A tryptophan stands out among the loops that form this site on glutathione peroxidase from Bacillales, alongside two phenylalanines, two lysines and several polar side chains.

The target sequence is: MTTVYDFTVEKADGDKYSMDNYRGKPLVIVNTASKCGFTSQFKELQELYDEYKGKGLVILGFPSDNFNNQEFAEMGQTMAFCELNYGVTFPMFSKVNVKGNAIEPLFSYLTSQKKGMITEGIKWNFTKFVIDRDGNIVERFAPQTAPIKMKKVIECIVQ

The starting design, a helical minibinder of 92 residues, is: GIKQEIIKIAENYRRLFRAVLERNPDEKDFAFALGEFEEAVDDLKEALRNPKSSLEEEERTLSDFESMVIFMLEIAIDKGLADDVIEIAKQQ

Here is the predicted structure of the unmutated complex.
């Protein structure tokens, strides 16, 4: 049976990284964009990370330019923007596709397991997936839903 | 032509969602999403009207527009605005 841990992703430096390294940890996986009107959500994501990382929470940011081309071309620019403007310290990965034929396998899996309201695909930047310690995708949060709204489910999964 | 019809459809969606916001002016999440939607419409129109645009650029902007239509519909349902969407769409 395929799990979230069966995927290999690419770190911002280009190194391959197995999701198995996150086994047993509560996770939030989010597709991000540095030039999006929702970039204030980075602040709330960082606040949640700071509050719950001591209980094992990890937030995984996956930049994408798939919606209005709202991401920098180079990962160095993305990393600098996130750090400078929002003090992001949770892991950020290499830019990925979150829709279309070249969709990142992890995101194809996530959307197959937790669908959107009308269709399963990711519709915009800042879609959030919450994963419990057993690797179950327990909830999906729409782009417009502020990260602070995830706090109740995060409290449950960090136990 | 086909491009001009696509632009007309995009403008009809812009008018629809603007009218929904006008009936619900304090719905901040919908208002913000409308701003993103209008940018997607403007990008689509620019790509379709520019004879130098690649097919890839035209397809990308159309895909973004389509995603944003679905996003706007999902947020309208989430915020309890679906009846306004339906009513206004019938008037058009």

All structures and outcomes here are computed, not measured in an assay. Each round makes substitutions in the best design so far and is judged against it.

What do the binder substitutions M68R and I70H do to predicted target engagement?

Result: Probably weaker engagement. Both replace hydrophobic side chains on helix 3 with more polar ones. Neither the start nor the variant can be placed reliably on the target, so contacts cannot explain the decline.

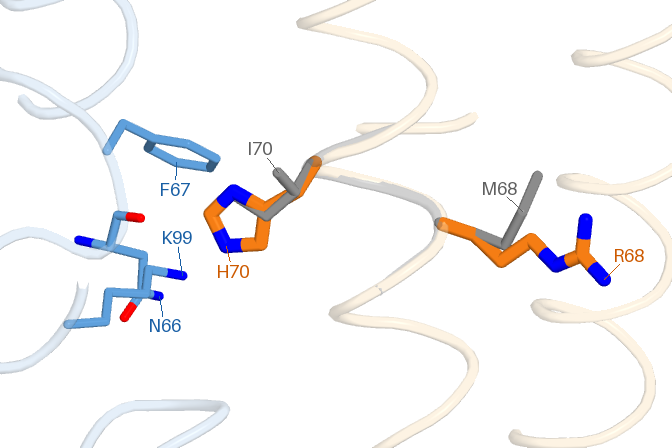
M68R and I70H are shown with target N66, F67 and K99, with old side chains gray, new ones orange and target residues blue. Throughout, dashed lines are the polar contacts of just the one model drawn; the text follows the consensus of the predictions, so the two can differ.

Is M68W favourable or unfavourable for predicted binding?

Result: Unfavourable. A flexible methionine becomes a bulky ring system that may be hard to accommodate, but the binder's placement remains too uncertain to tell.

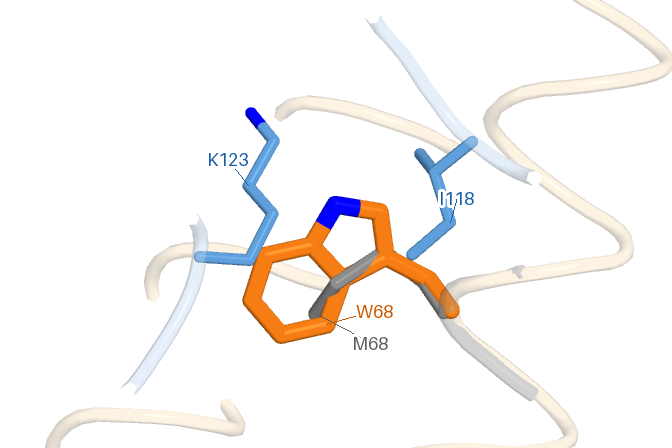
M68W is shown with target I118 and K123.

Which is expected to bind more strongly, the E74G variant or the best design so far?

Result: The best design so far, which is still the start. Glycine removes a negative charge and may loosen helix 3, though there are no dependable contacts to confirm either explanation.

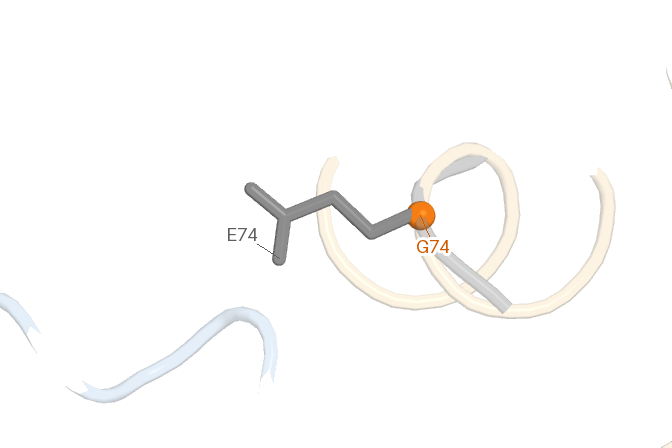
E74G is shown with no target residue close enough to draw.

How is I70L predicted to affect target engagement?

Result: Probably stronger engagement, and I70L is carried forward. The binder now has a well-defined placement, with L70 on helix 3 resting against target K123. Leucine suits a helix better than isoleucine does, and its shape may better match the lysine's hydrocarbon stem.

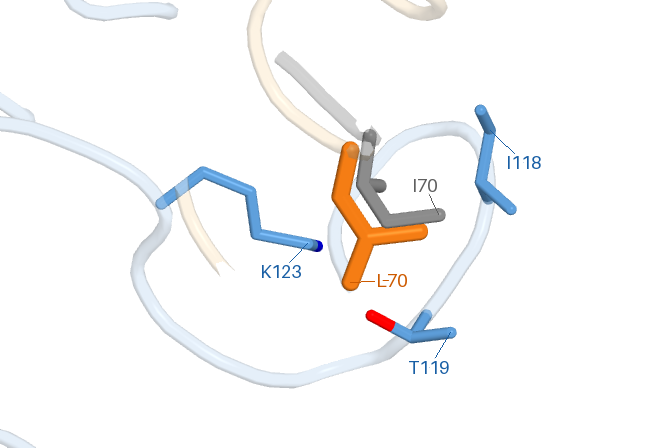
I70L is shown with target I118, T119 and K123.

Does E74D help or hurt modelled binding?

Result: It hurts. Binder E74 lies against target M117 and K123. The shorter aspartate forms a salt bridge with K123 but loses M117, and binder D78 loses its hydrogen bond to target Q144. Reach therefore seems to matter here as well as charge.

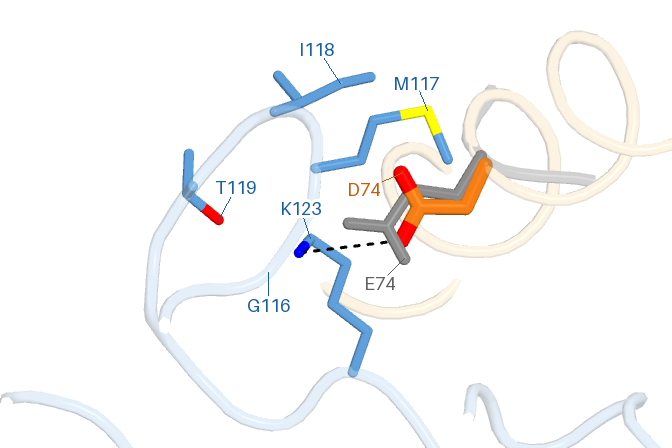
E74D is shown with target M117, I118 and K123.

How does S67D rank against the best design so far in predicted binding?

Result: The variant ranks lower. Binder S67, on helix 3, touches target F67 and hydrogen-bonds to target K99. With aspartate, the placement becomes uncertain. Despite the nearby lysine, a charged group may be costly to bury beside an aromatic ring.

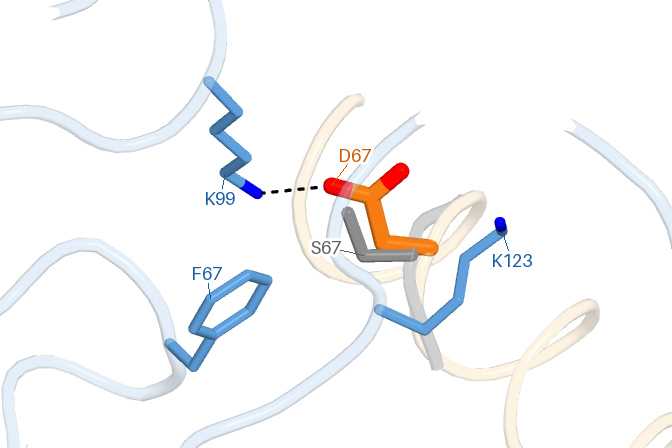
S67D is shown with target F67, K99 and K123.

What change in target engagement would you predict from F71Y?

Result: Probably much weaker engagement. Binder F71, on helix 3, nestles among target F38, W124 and P143, whereas the tyrosine variant has no reliable fit. The added hydroxyl plausibly lacks room or a partner in this hydrophobic patch.

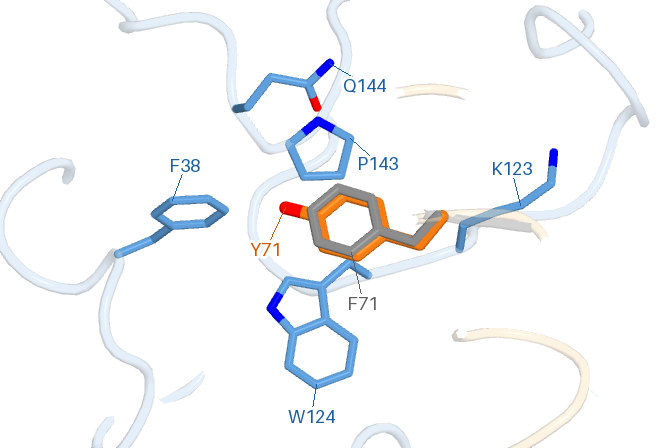
F71Y is shown with target F38, W124 and P143.

Are A19E and D43L together favourable or unfavourable for computed binding?

Result: Strongly favourable, and both are kept. Position 19, on helix 1, makes no lasting target contact before or after. On helix 2, D43 has none either, but L43 reaches target N68. Trading a charge for nonpolar contact may help, although neither substitution is tested alone. The gain comes despite lost hydrogen bonds from binder E36 to target N68, and from binder S67 and the S63 backbone to target K99.

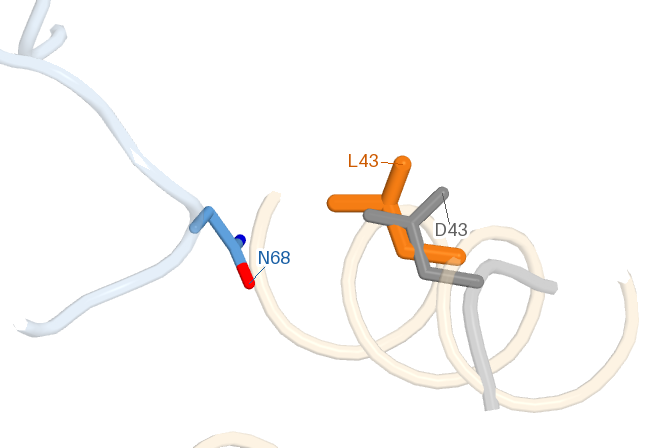
D43L is shown with target N68.

Which has the stronger predicted binding, a variant with E74M and I75T or the best design so far?

Result: The best design so far, by a wide margin. Binder E74 contacts target M117 and I118, hydrogen-bonds to the I118 backbone and forms a salt bridge with target K123. Its neighbour I75 only grazes target Q144. The variant cannot be placed with confidence. Methionine cannot replace those polar bonds, a likely cause, though I75T may contribute.

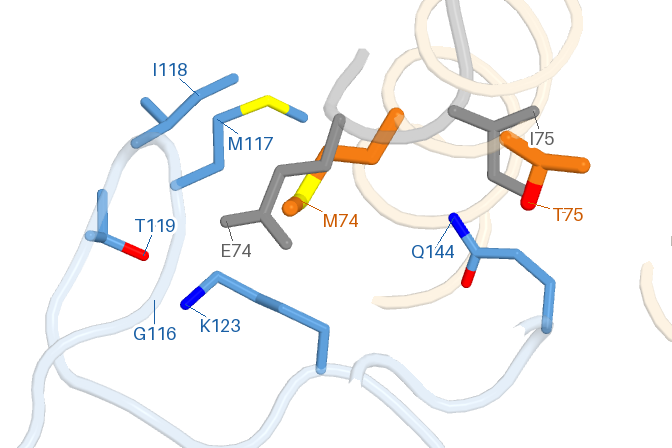
E74M and I75T are shown with target M117, I118, K123 and Q144.

What is the expected consequence of M68F and F71W for target engagement?

Result: Probably much weaker engagement. Binder F68 keeps methionine's contact with target W124 and adds N68. Binder W71 retains target F38, W124 and P143, adding K123 and a hydrogen bond to Q144. These gains do not explain the decline. The larger rings may strain the fit.

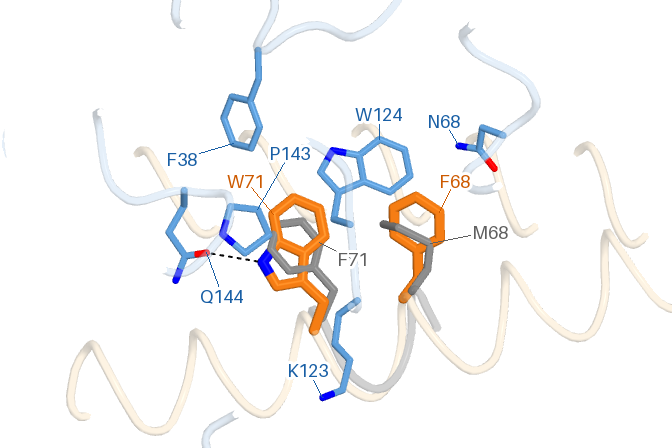
M68F and F71W are shown with target F38, N68, W124, P143 and Q144.

Is the pairing of D29T and A40L favourable or unfavourable for predicted binding?

Result: Unfavourable. Both lie on helix 2, where position 29 meets target Q144 either way. Binder A40 only brushes target N68, while L40 presses against N68 and W124. Hydrogen bonds to target K99 return, but binder L43 loses N68, and binder E36 loses its W124 contact and its backbone hydrogen bond to N68. The leucine may be displacing its neighbours.

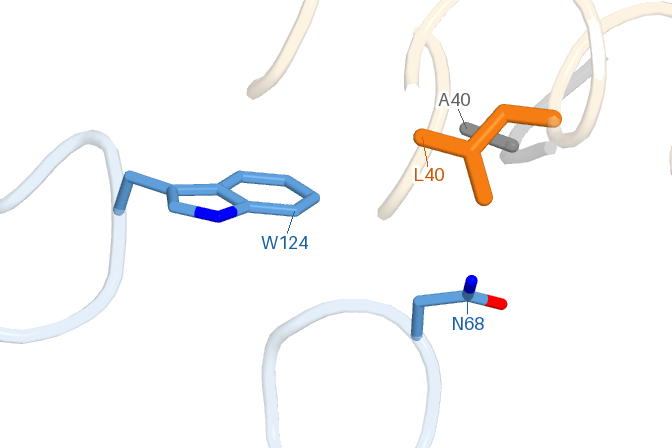
A40L is shown with target N68 and W124.

Which is modelled to bind more strongly, the best design so far or a variant with E39I and M68G?

Result: The variant appears stronger, and both substitutions are kept. On helix 2, I39 settles against target N68, which E39 hardly reaches. Binder G68 gives up most of methionine's contact with target W124, while binder E36 gains hydrogen bonds to W124 and the backbone of target G37. Removing bulk may let helix 2 seat better, but the two effects cannot be separated.

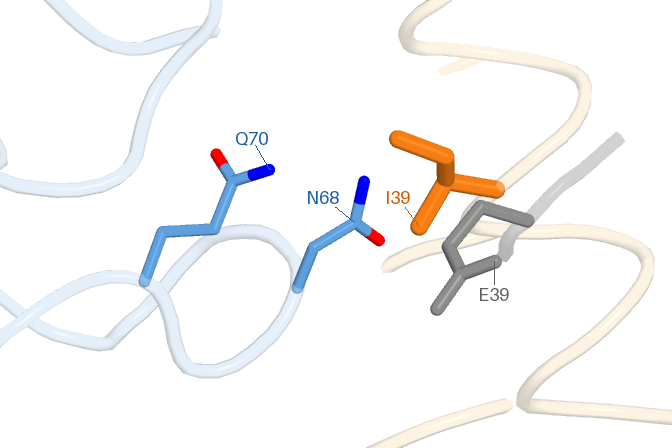
E39I is shown with target N68 and Q70.

How are A40H and S63W expected to change target engagement?

Result: Probably much weaker engagement. Binder A40 sits at the edge of contact with target N68 and W124, and S63, on helix 3, hydrogen-bonds to target K99. The variant has no clear placement. Either ring could crowd the interface, and tryptophan also removes serine's hydroxyl.

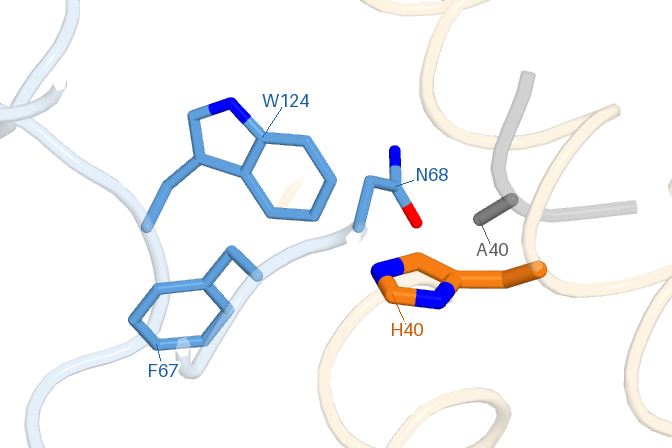
A40H is shown with target F67, N68 and W124.

Do A40P and F71I help or hurt computed binding?

Result: They hurt greatly. The contacts of binder F71 with target F38, W124 and P143, and the light touch of binder A40, give way to an uncertain arrangement. Proline may distort helix 2, and isoleucine lacks phenylalanine's broad, flat face. Either could be responsible.

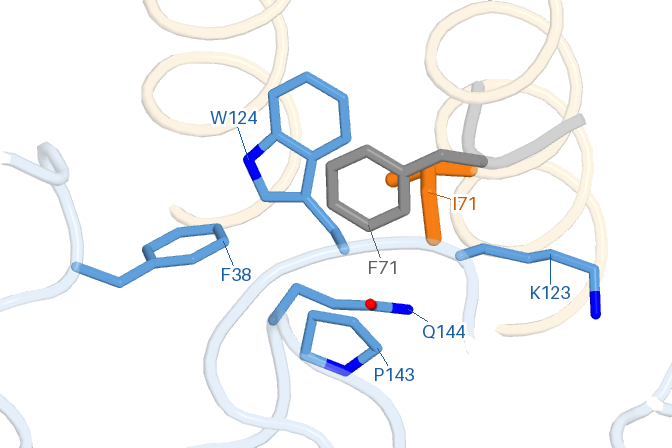
F71I is shown with target F38, W124 and P143.

Where does a variant with D64E and I77M rank against the best design so far in predicted binding?

Result: Far below it. On helix 3, D64 touches target F67, hydrogen-bonds to the N68 backbone and forms a salt bridge with K99. Further along, binder I77 rests on target M117 and I118. The variant cannot be positioned reliably. Both substitutions preserve chemical character, suggesting that length or shape matters at one or both positions.

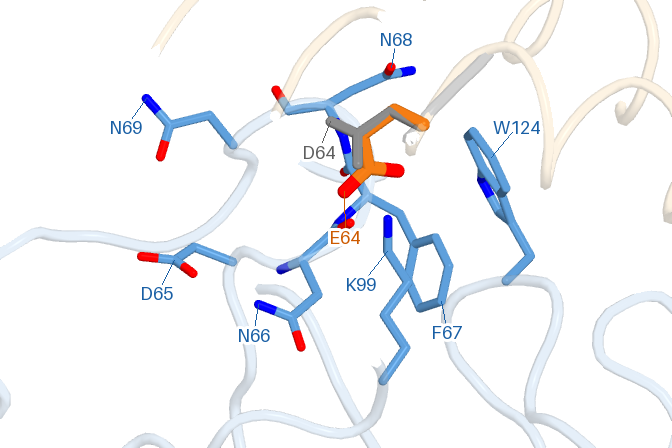
D64E is shown with target F67, N68 and K99.

What does F32L do to predicted target engagement?

Result: Probably stronger engagement, and F32L is kept. On helix 2, F32 contacts target G37 and F38, while leucine keeps only F38. Binder E36 gains contact with target C36, so the smaller side chain may let the helix sit more snugly against this loop.

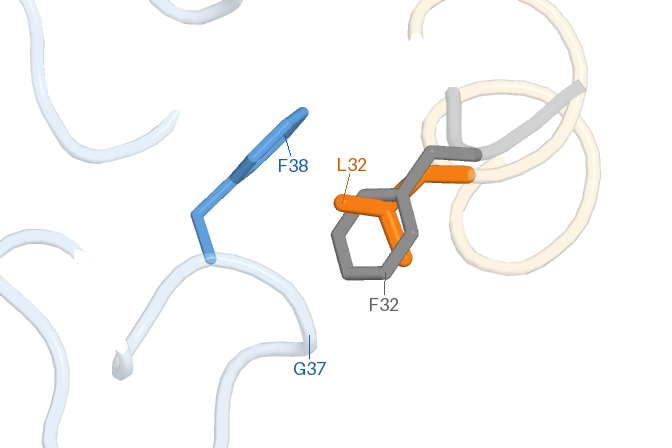
F32L is shown with target G37 and F38.

The best design overall carries A19E, F32L, E39I, D43L, M68G and I70L. It has a confidently modelled interface and is predicted to bind far better than the start.

Its sequence is: GIKQEIIKIAENYRRLFREVLERNPDEKDFALALGEFEIAVDLLKEALRNPKSSLEEEERTLSDFESGVLFMLEIAIDKGLADDVIEIAKQQ

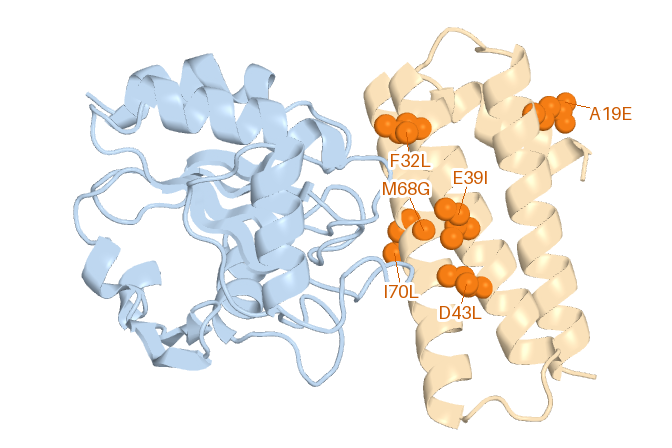
The whole final complex is shown with the target pale blue, the binder pale orange and side chains that differ from the start as orange spheres.

What does this target want from a binder?

The predictions favour two helices laid against its loops. On helix 3, they favour phenylalanine at 71 against target F38, W124 and P143, and leucine at 70 against target K123. Acidic side chains flank this centre: binder D64 meets target K99 and the N68 backbone, while binder E74 reaches target K123 and the backbone of M117 and I118. Small serines at 63 and 67 face target K99 and F67, and isoleucines at 75 and 77 cover target Q144, M117 and I118.

On helix 2, the favoured design has leucine at 32 against target F38, aliphatic side chains at 39 and 43 around target N68, and D29 beside target Q144. Binder E36 supplies hydrogen bonds to target G37, N68, Q70 and W124.

The predictions argue against replacing binder F71, shortening E74 or placing aspartate at 67. Mostly on the evidence of paired substitutions, they also favour keeping binder positions 40, 63 and 68 small and leaving D64 and I77 intact, even where a larger side chain would add contacts.